User: The surface in question takes in the N-terminal strand of an ADP-ribosyl-(dinitrogen reductase) hydrolase from Pseudomonadota, along with a patch rich in phenylalanine. How does this 63-residue minibinder cover it?

Target: MALVISTKIMAKLKDKHCVTKTEVLQCFSNINGEFLIDSREEHQTDPPSQWFIAETDQGRKLKVVFVFKDGDFFLKTAYPANSTEISIYKNKAQ

Starting binder: QPLYTYEKKVGDPYEIHLTRKVQARLMLRLIVDKYFPDASDKEKWRIREAAFNELKKRGIVKD

Advisor: The binder's second strand pairs with the target's backbone at Met1, Leu3 and Ile5. Its first helix covers the target's Phe28, Phe35, Phe68 and Phe73, and its second helix approaches the target's Glu34. All structures and effects on binding here come from computer modelling and scoring, not from experiments. Each mutant is compared with the parent, the best design so far.

User: What does Leu18Arg do on the binder's second strand?

Advisor: Leu18 forms a backbone hydrogen bond with the target's Met1 and rests against Met1 and Ala2. The mutant scores below the parent. Its placement is uncertain, but a long, charged side chain probably suits these nonpolar neighbours poorly.

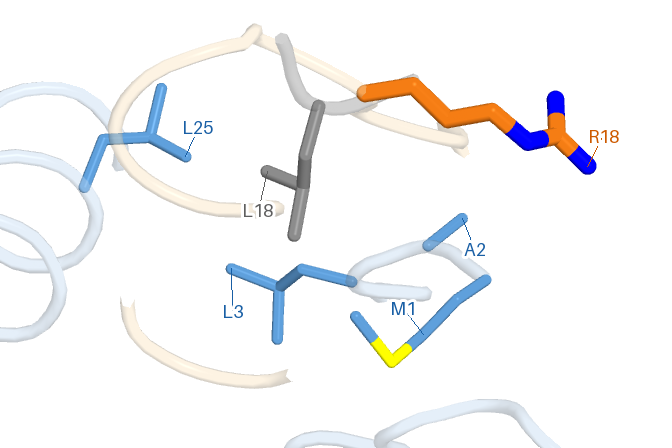
Leu18Arg, with the old side chain in gray, the new one in orange, and target Met1, Ala2, Leu3 and Leu25 in blue. In every panel, a dashed line is a polar contact in that particular model; the text follows the consensus of the predictions, so the two can differ.

User: And Leu18Tyr together with Gln23Trp?

Advisor: Gln23, on the binder's first helix, shares the target's Met1 with Leu18. This pair scores below the parent and has no reliable pose. Two large rings may crowd the start of the target chain.

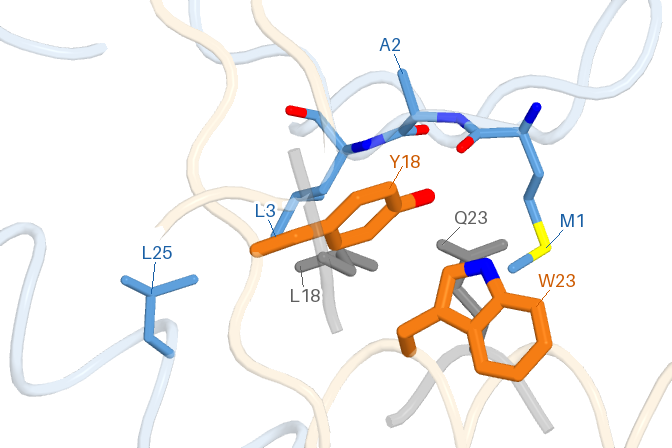
Leu18Tyr and Gln23Trp beside target Met1, Ala2, Leu3 and Leu25.

User: What about Tyr14Pro with Arg48Tyr?

Advisor: The binder's Tyr14 pairs with the backbone of target Ile5 and touches Met10, while its Arg48, on the second helix, forms a salt bridge with target Glu34. The result is a score below the parent's, with no dependable structure. Proline lacks the amide hydrogen used in strand pairing and tyrosine lacks the positive charge, so either could be responsible.

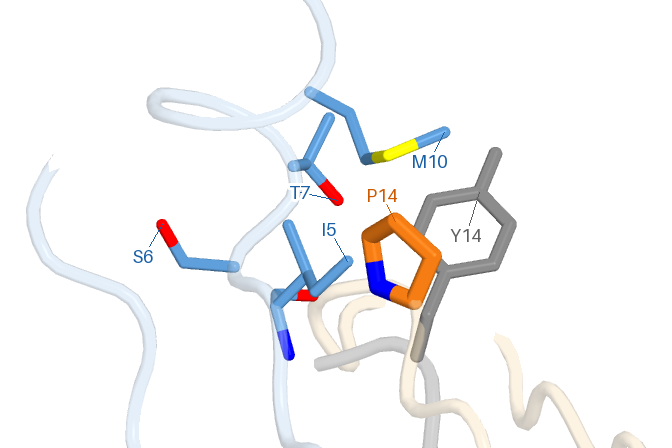
Tyr14Pro laid onto the parent's pose, with target Ile5, Ser6, Thr7 and Met10.

User: How does Leu26Phe fare on the first helix?

Advisor: Leu26 nestles against the target's Phe28 and Phe73. Phenylalanine here scores below the parent. The new contacts are unresolved, though a rigid ring may not fit where leucine does, even among aromatic neighbours.

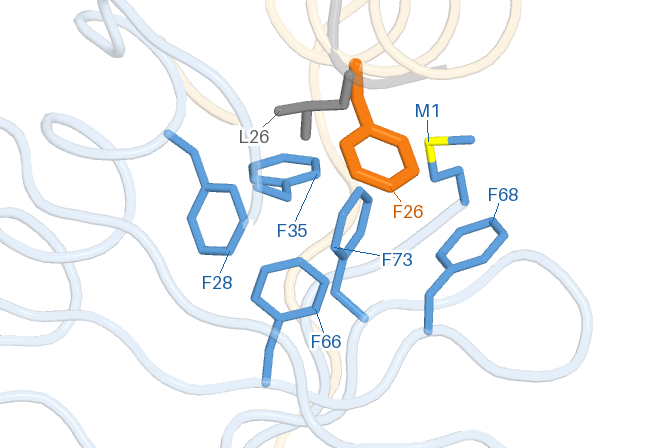
Leu26Phe among target Phe28, Phe35, Phe68 and Phe73.

User: What happens with Leu18Val?

Advisor: This replaces the leucine lying against the target's Met1 and Ala2, and the mutant scores far below the parent. No clear binding arrangement emerges. Valine generally suits strands, so its shorter reach or its branching next to the backbone is the likelier problem.

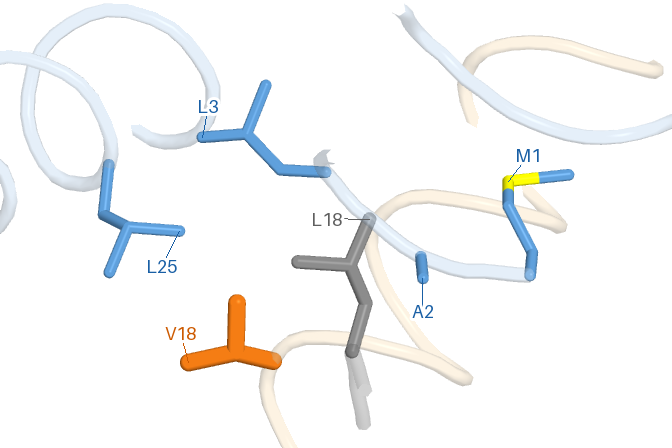
Leu18Val laid onto the parent's pose, near target Met1, Ala2, Leu3 and Leu25.

User: And if Leu3Gln accompanies Leu18Val?

Advisor: The binder's Leu3 lies in a loop against target Leu25 and Gln26, while its Leu18 meets target Met1 and Ala2. The score is again far below the parent's, and the pose is uncertain. Leu18Val alone already causes a large drop, so the glutamine's effect cannot be read.

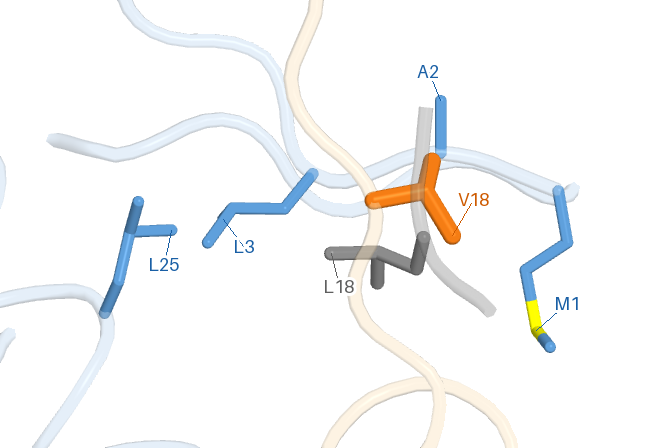
Leu18Val in the double mutant, with target Met1, Ala2, Leu3 and Leu25.

User: What about Leu18Ile with Arg29Met?

Advisor: Besides the leucine at target Met1 and Ala2, this replaces a first-helix arginine that hydrogen-bonds to the backbone of target Ile31 and Gly33 and leans on Ile31 and Phe35. Together they score far below the parent, without a trustworthy pose. Isoleucine branches next to the backbone as valine does, which suggests a shared problem, but the methionine may contribute.

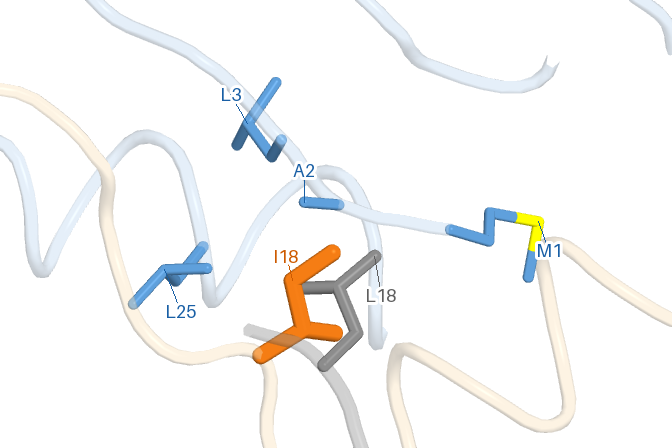
Leu18Ile near target Met1, Ala2, Leu3 and Leu25.

User: How does Leu18Tyr do alone?

Advisor: With only the leucine at target Met1 and Ala2 exchanged, the mutant scores below the parent. Its contacts cannot be assigned. Since charged, aromatic and smaller replacements all lose ground, the site seems to favor leucine's particular shape.

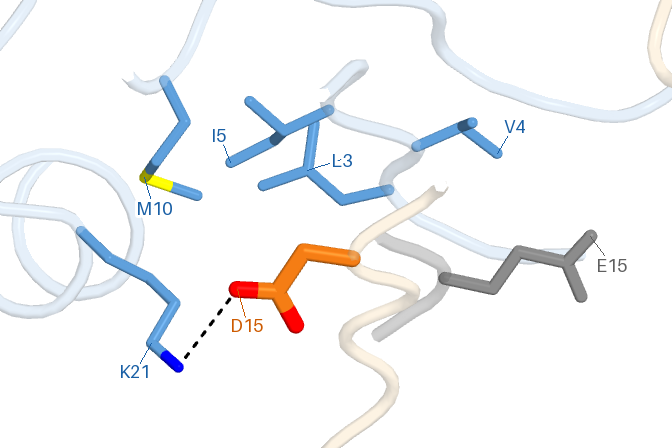
Leu18Tyr with target Met1, Ala2, Leu3, Leu25 and Phe28.

User: What does Glu15Asp do?

Advisor: Glu15, on the binder's second strand, only grazes the target's Leu3 and Val4. Aspartate scores below the parent and leaves the pose in doubt. Such faint contacts explain little, but aspartate's low preference for strands may unsettle the pairing.

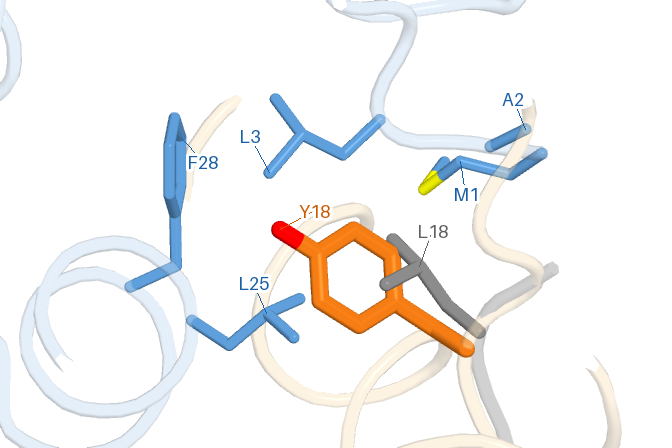
Glu15Asp near target Leu3, Val4, Ile5, Met10 and Lys21.

User: And Trp45Lys on the second helix?

Advisor: Trp45 has no consistent contact with the target. This mutant scores far above the parent and takes its place. Lys45 hydrogen-bonds to target Asn32, while the binder's Asp41 now meets target Ala93 and its Lys44 meets target Glu34. Trading a bulky ring for a flexible, positive side chain plausibly lets the helix settle against this polar, acidic loop.

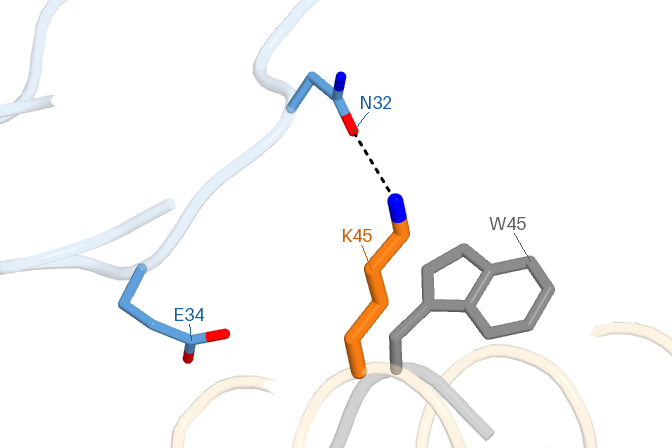
Trp45Lys with target Asn32 and Glu34.

User: With Lys45 in place, what does His17Val do?

Advisor: His17, on the binder's pairing strand, rests on target Ala2. The change puts the score below the parent's. Valine only brushes target Met1 and Ala2, and although binder Glu15 gains contact with target Val4, binder Ile16 loses its packing against target Leu3. The smaller side chain may leave this end of the strand less snug.

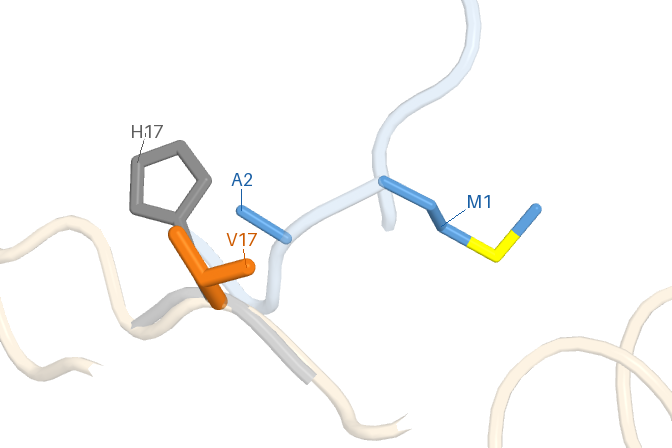
His17Val beside target Met1 and Ala2.

User: What about Asp12Glu?

Advisor: In this parent, the binder's loop residue Asp12 hydrogen-bonds to target Thr7, including its backbone. The mutant scores about level with the parent, so it is not kept. Glutamate hardly reaches Thr7 and some contacts elsewhere disappear, while binder Val22 meets target Ser29. The contacts do not readily explain the steady score.

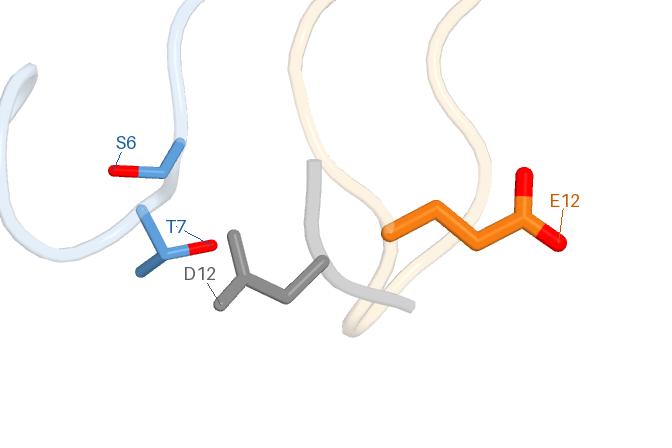
Asp12Glu beside target Ser6 and Thr7.

User: How do Arg29Ile and Asp41Pro fare together?

Advisor: Arg29 bonds to the backbone of target Ile31 and Gly33 and lies against Ile31 and Phe35. Asp41, on the second helix, touches target Ala93 and the similarly charged Glu34. The pair scores above the parent, and both changes are carried forward. Ile29 keeps the nonpolar contacts and Pro41 meets target Glu34, Ala93 and Gln94, though the first helix loses some contact with target Phe68 and Phe73. Relief of charge repulsion may help, but neither change is tested alone.

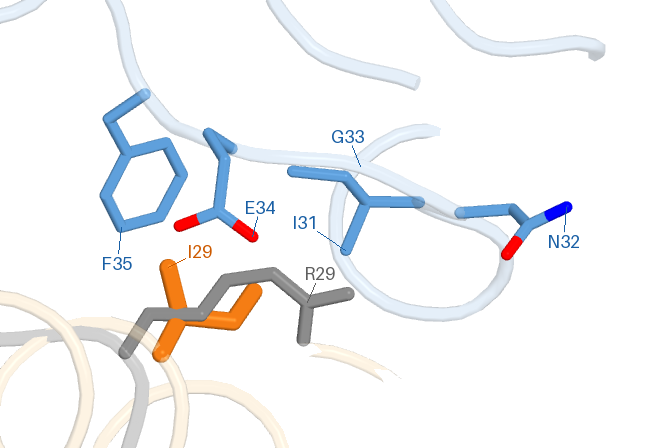
Arg29Ile along the target loop from Ile31 to Phe35.

User: What does Pro13Glu do?

Advisor: Pro13 begins the binder's second strand and touches target Val4. Glutamate scores above the parent, making this the new parent. Glu13 lies against target Val4 and Ser6, binder Asp12 now pairs backbone to backbone with target Thr7, and binder Ile16 gains target Ile5. Removing proline's constraint probably lets the strand pairing extend.

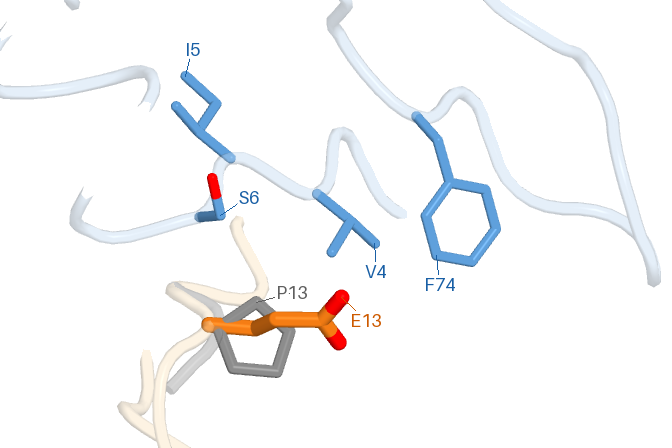
Pro13Glu with target Val4, Ile5, Ser6 and Phe74.

User: And Tyr14Phe with Pro41Leu?

Advisor: Tyr14 pairs with target Ile5 and touches Thr7 and Met10, while Pro41 meets target Glu34, Ala93 and Gln94. The score is essentially unchanged, and the parent stays. Phe14 keeps the same contacts, suggesting that the hydroxyl is dispensable. Leu41 adds target Lys92, perhaps offsetting the loss of binder Lys45's bond to target Asn32.

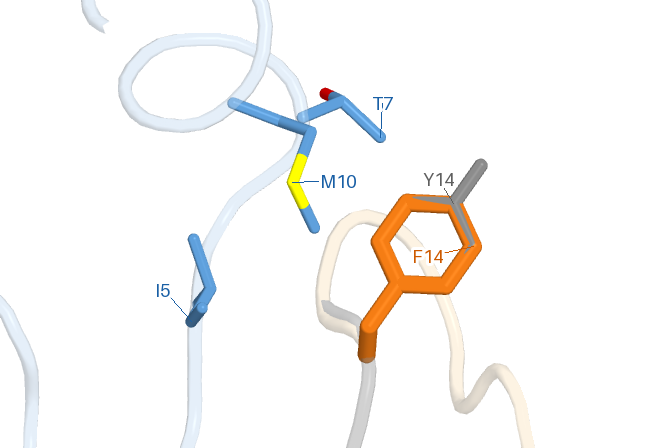
Tyr14Phe with target Ile5, Thr7 and Met10.

User: What about Lys42Ser?

Advisor: Lys42, on the binder's second helix, only skims target Gln94. Mutant and parent score about alike, so lysine stays. Serine makes the same glancing contact, as might be expected at the rim of an interface.

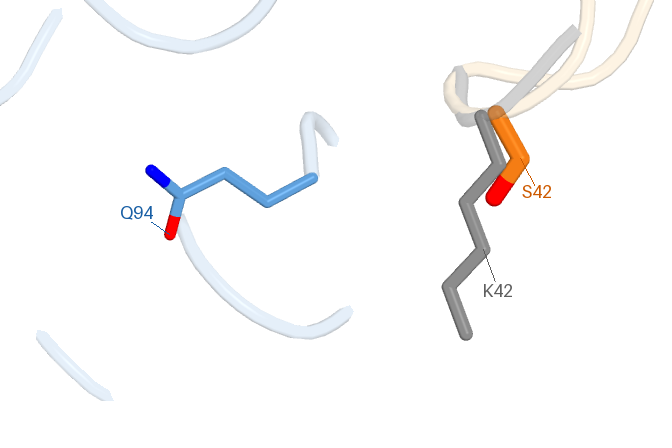
Lys42Ser near target Gln94.

User: How does Gln23Val do?

Advisor: Gln23 rests against target Met1. Valine scores on a par with the parent and is not adopted. It still touches Met1, although binder Ile16 and Leu18 lose packing against target Leu3 and Met1, respectively. The glutamine's amide appears unnecessary.

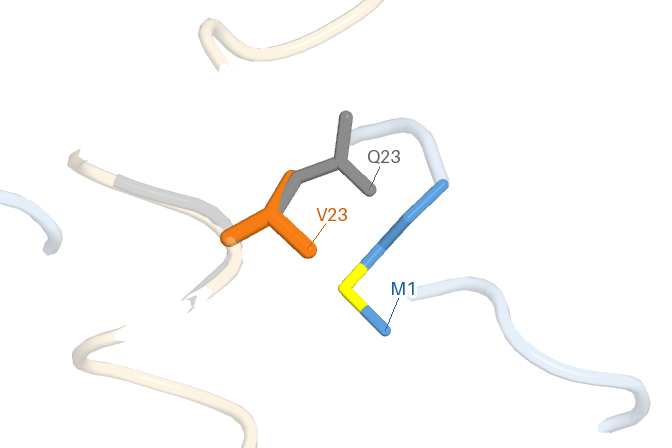
Gln23Val beside target Met1.

User: What happens with Glu7Arg and Ile16Arg?

Advisor: Glu7, on the binder's first strand, forms a salt bridge with target Lys21. Ile16 pairs with target Leu3 and sits among Leu3, Ile5, Lys21 and Leu25. This mutant scores below the parent. Neither arginine holds a steady contact, and the binder shifts so that its Glu15 takes over the salt bridge and its Tyr14 bonds to target Gln26. Repulsion from Lys21 and a charge in a nonpolar site could both contribute.

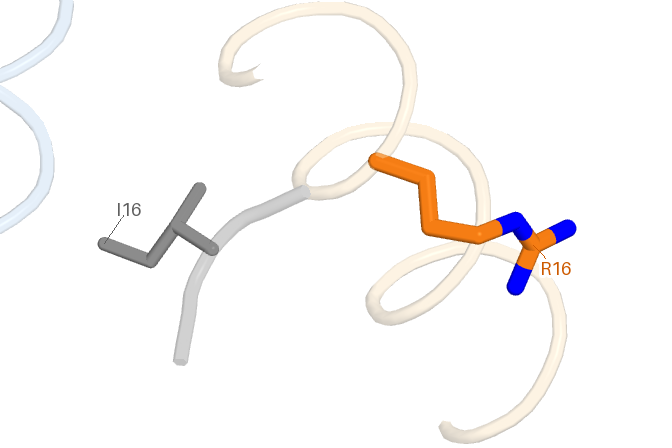
Ile16Arg with the parent laid onto the new pose, where no target residue is close enough to be drawn.

User: And Glu7Trp with Pro41Trp?

Advisor: These replace the partner of target Lys21 and the proline against target Glu34, Ala93 and Gln94. The combination scores below the parent. Trp7 scarcely reaches Lys21, Trp41 lies along target Asn32, Gly33, Glu34 and Gln94, and binder Lys44 loses contact with Glu34. The missing salt bridge or the added bulk may be the cause.

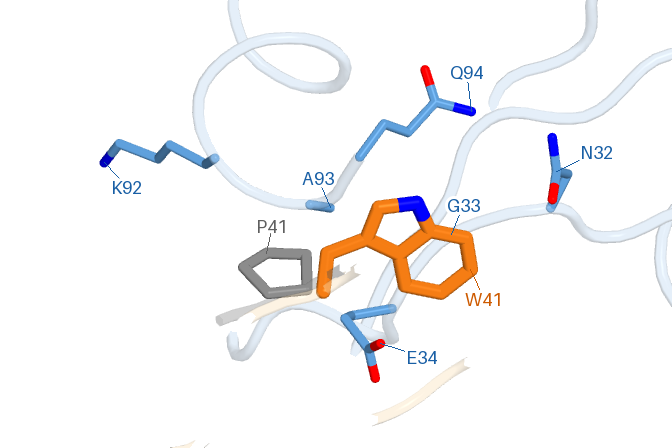
Pro41Trp with target Asn32, Gly33, Glu34, Lys92, Ala93 and Gln94.

User: Which design is best overall?

Advisor: The one carrying Pro13Glu, Arg29Ile, Asp41Pro and Trp45Lys. It scores far above the starting binder, and its interface is predicted with confidence.

Its sequence is: QPLYTYEKKVGDEYEIHLTRKVQARLMLILIVDKYFPDASPKEKKRIREAAFNELKKRGIVKD

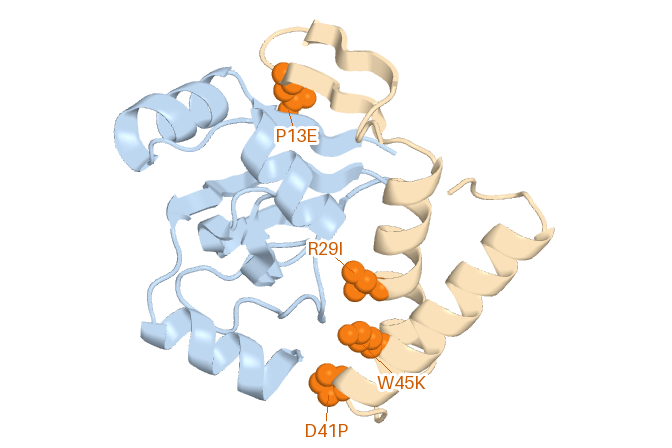
The whole final complex, with the target in pale blue, the binder in pale orange and the side chains that differ from the start as orange spheres.

User: So what does this target want from a binder?

Advisor: The predictions favor a strand that pairs with the target from Met1 to Thr7. On the binder, that means glutamate over proline at 13, an aromatic ring at 14, glutamate over aspartate at 15, isoleucine at 16, histidine over valine at 17, and especially leucine at 18. Beside it, the best design keeps Glu7 opposite the target's Lys21, though that position is only varied alongside others.

On the binder's first helix, the models favor aliphatic side chains at 26, 29 and 30 over the target's phenylalanines. On the second, they strongly prefer lysine to tryptophan at 45, facing target Asn32, and appear to favor an uncharged residue at 41 and arginine at 48 near target Glu34. Binder positions 12, 23 and 42 allow some variation.

The predictions argue against proline in the pairing strand, branching next to the backbone at 18, aromatic rings at 18 or 26, and arginine at the strand's nonpolar sites.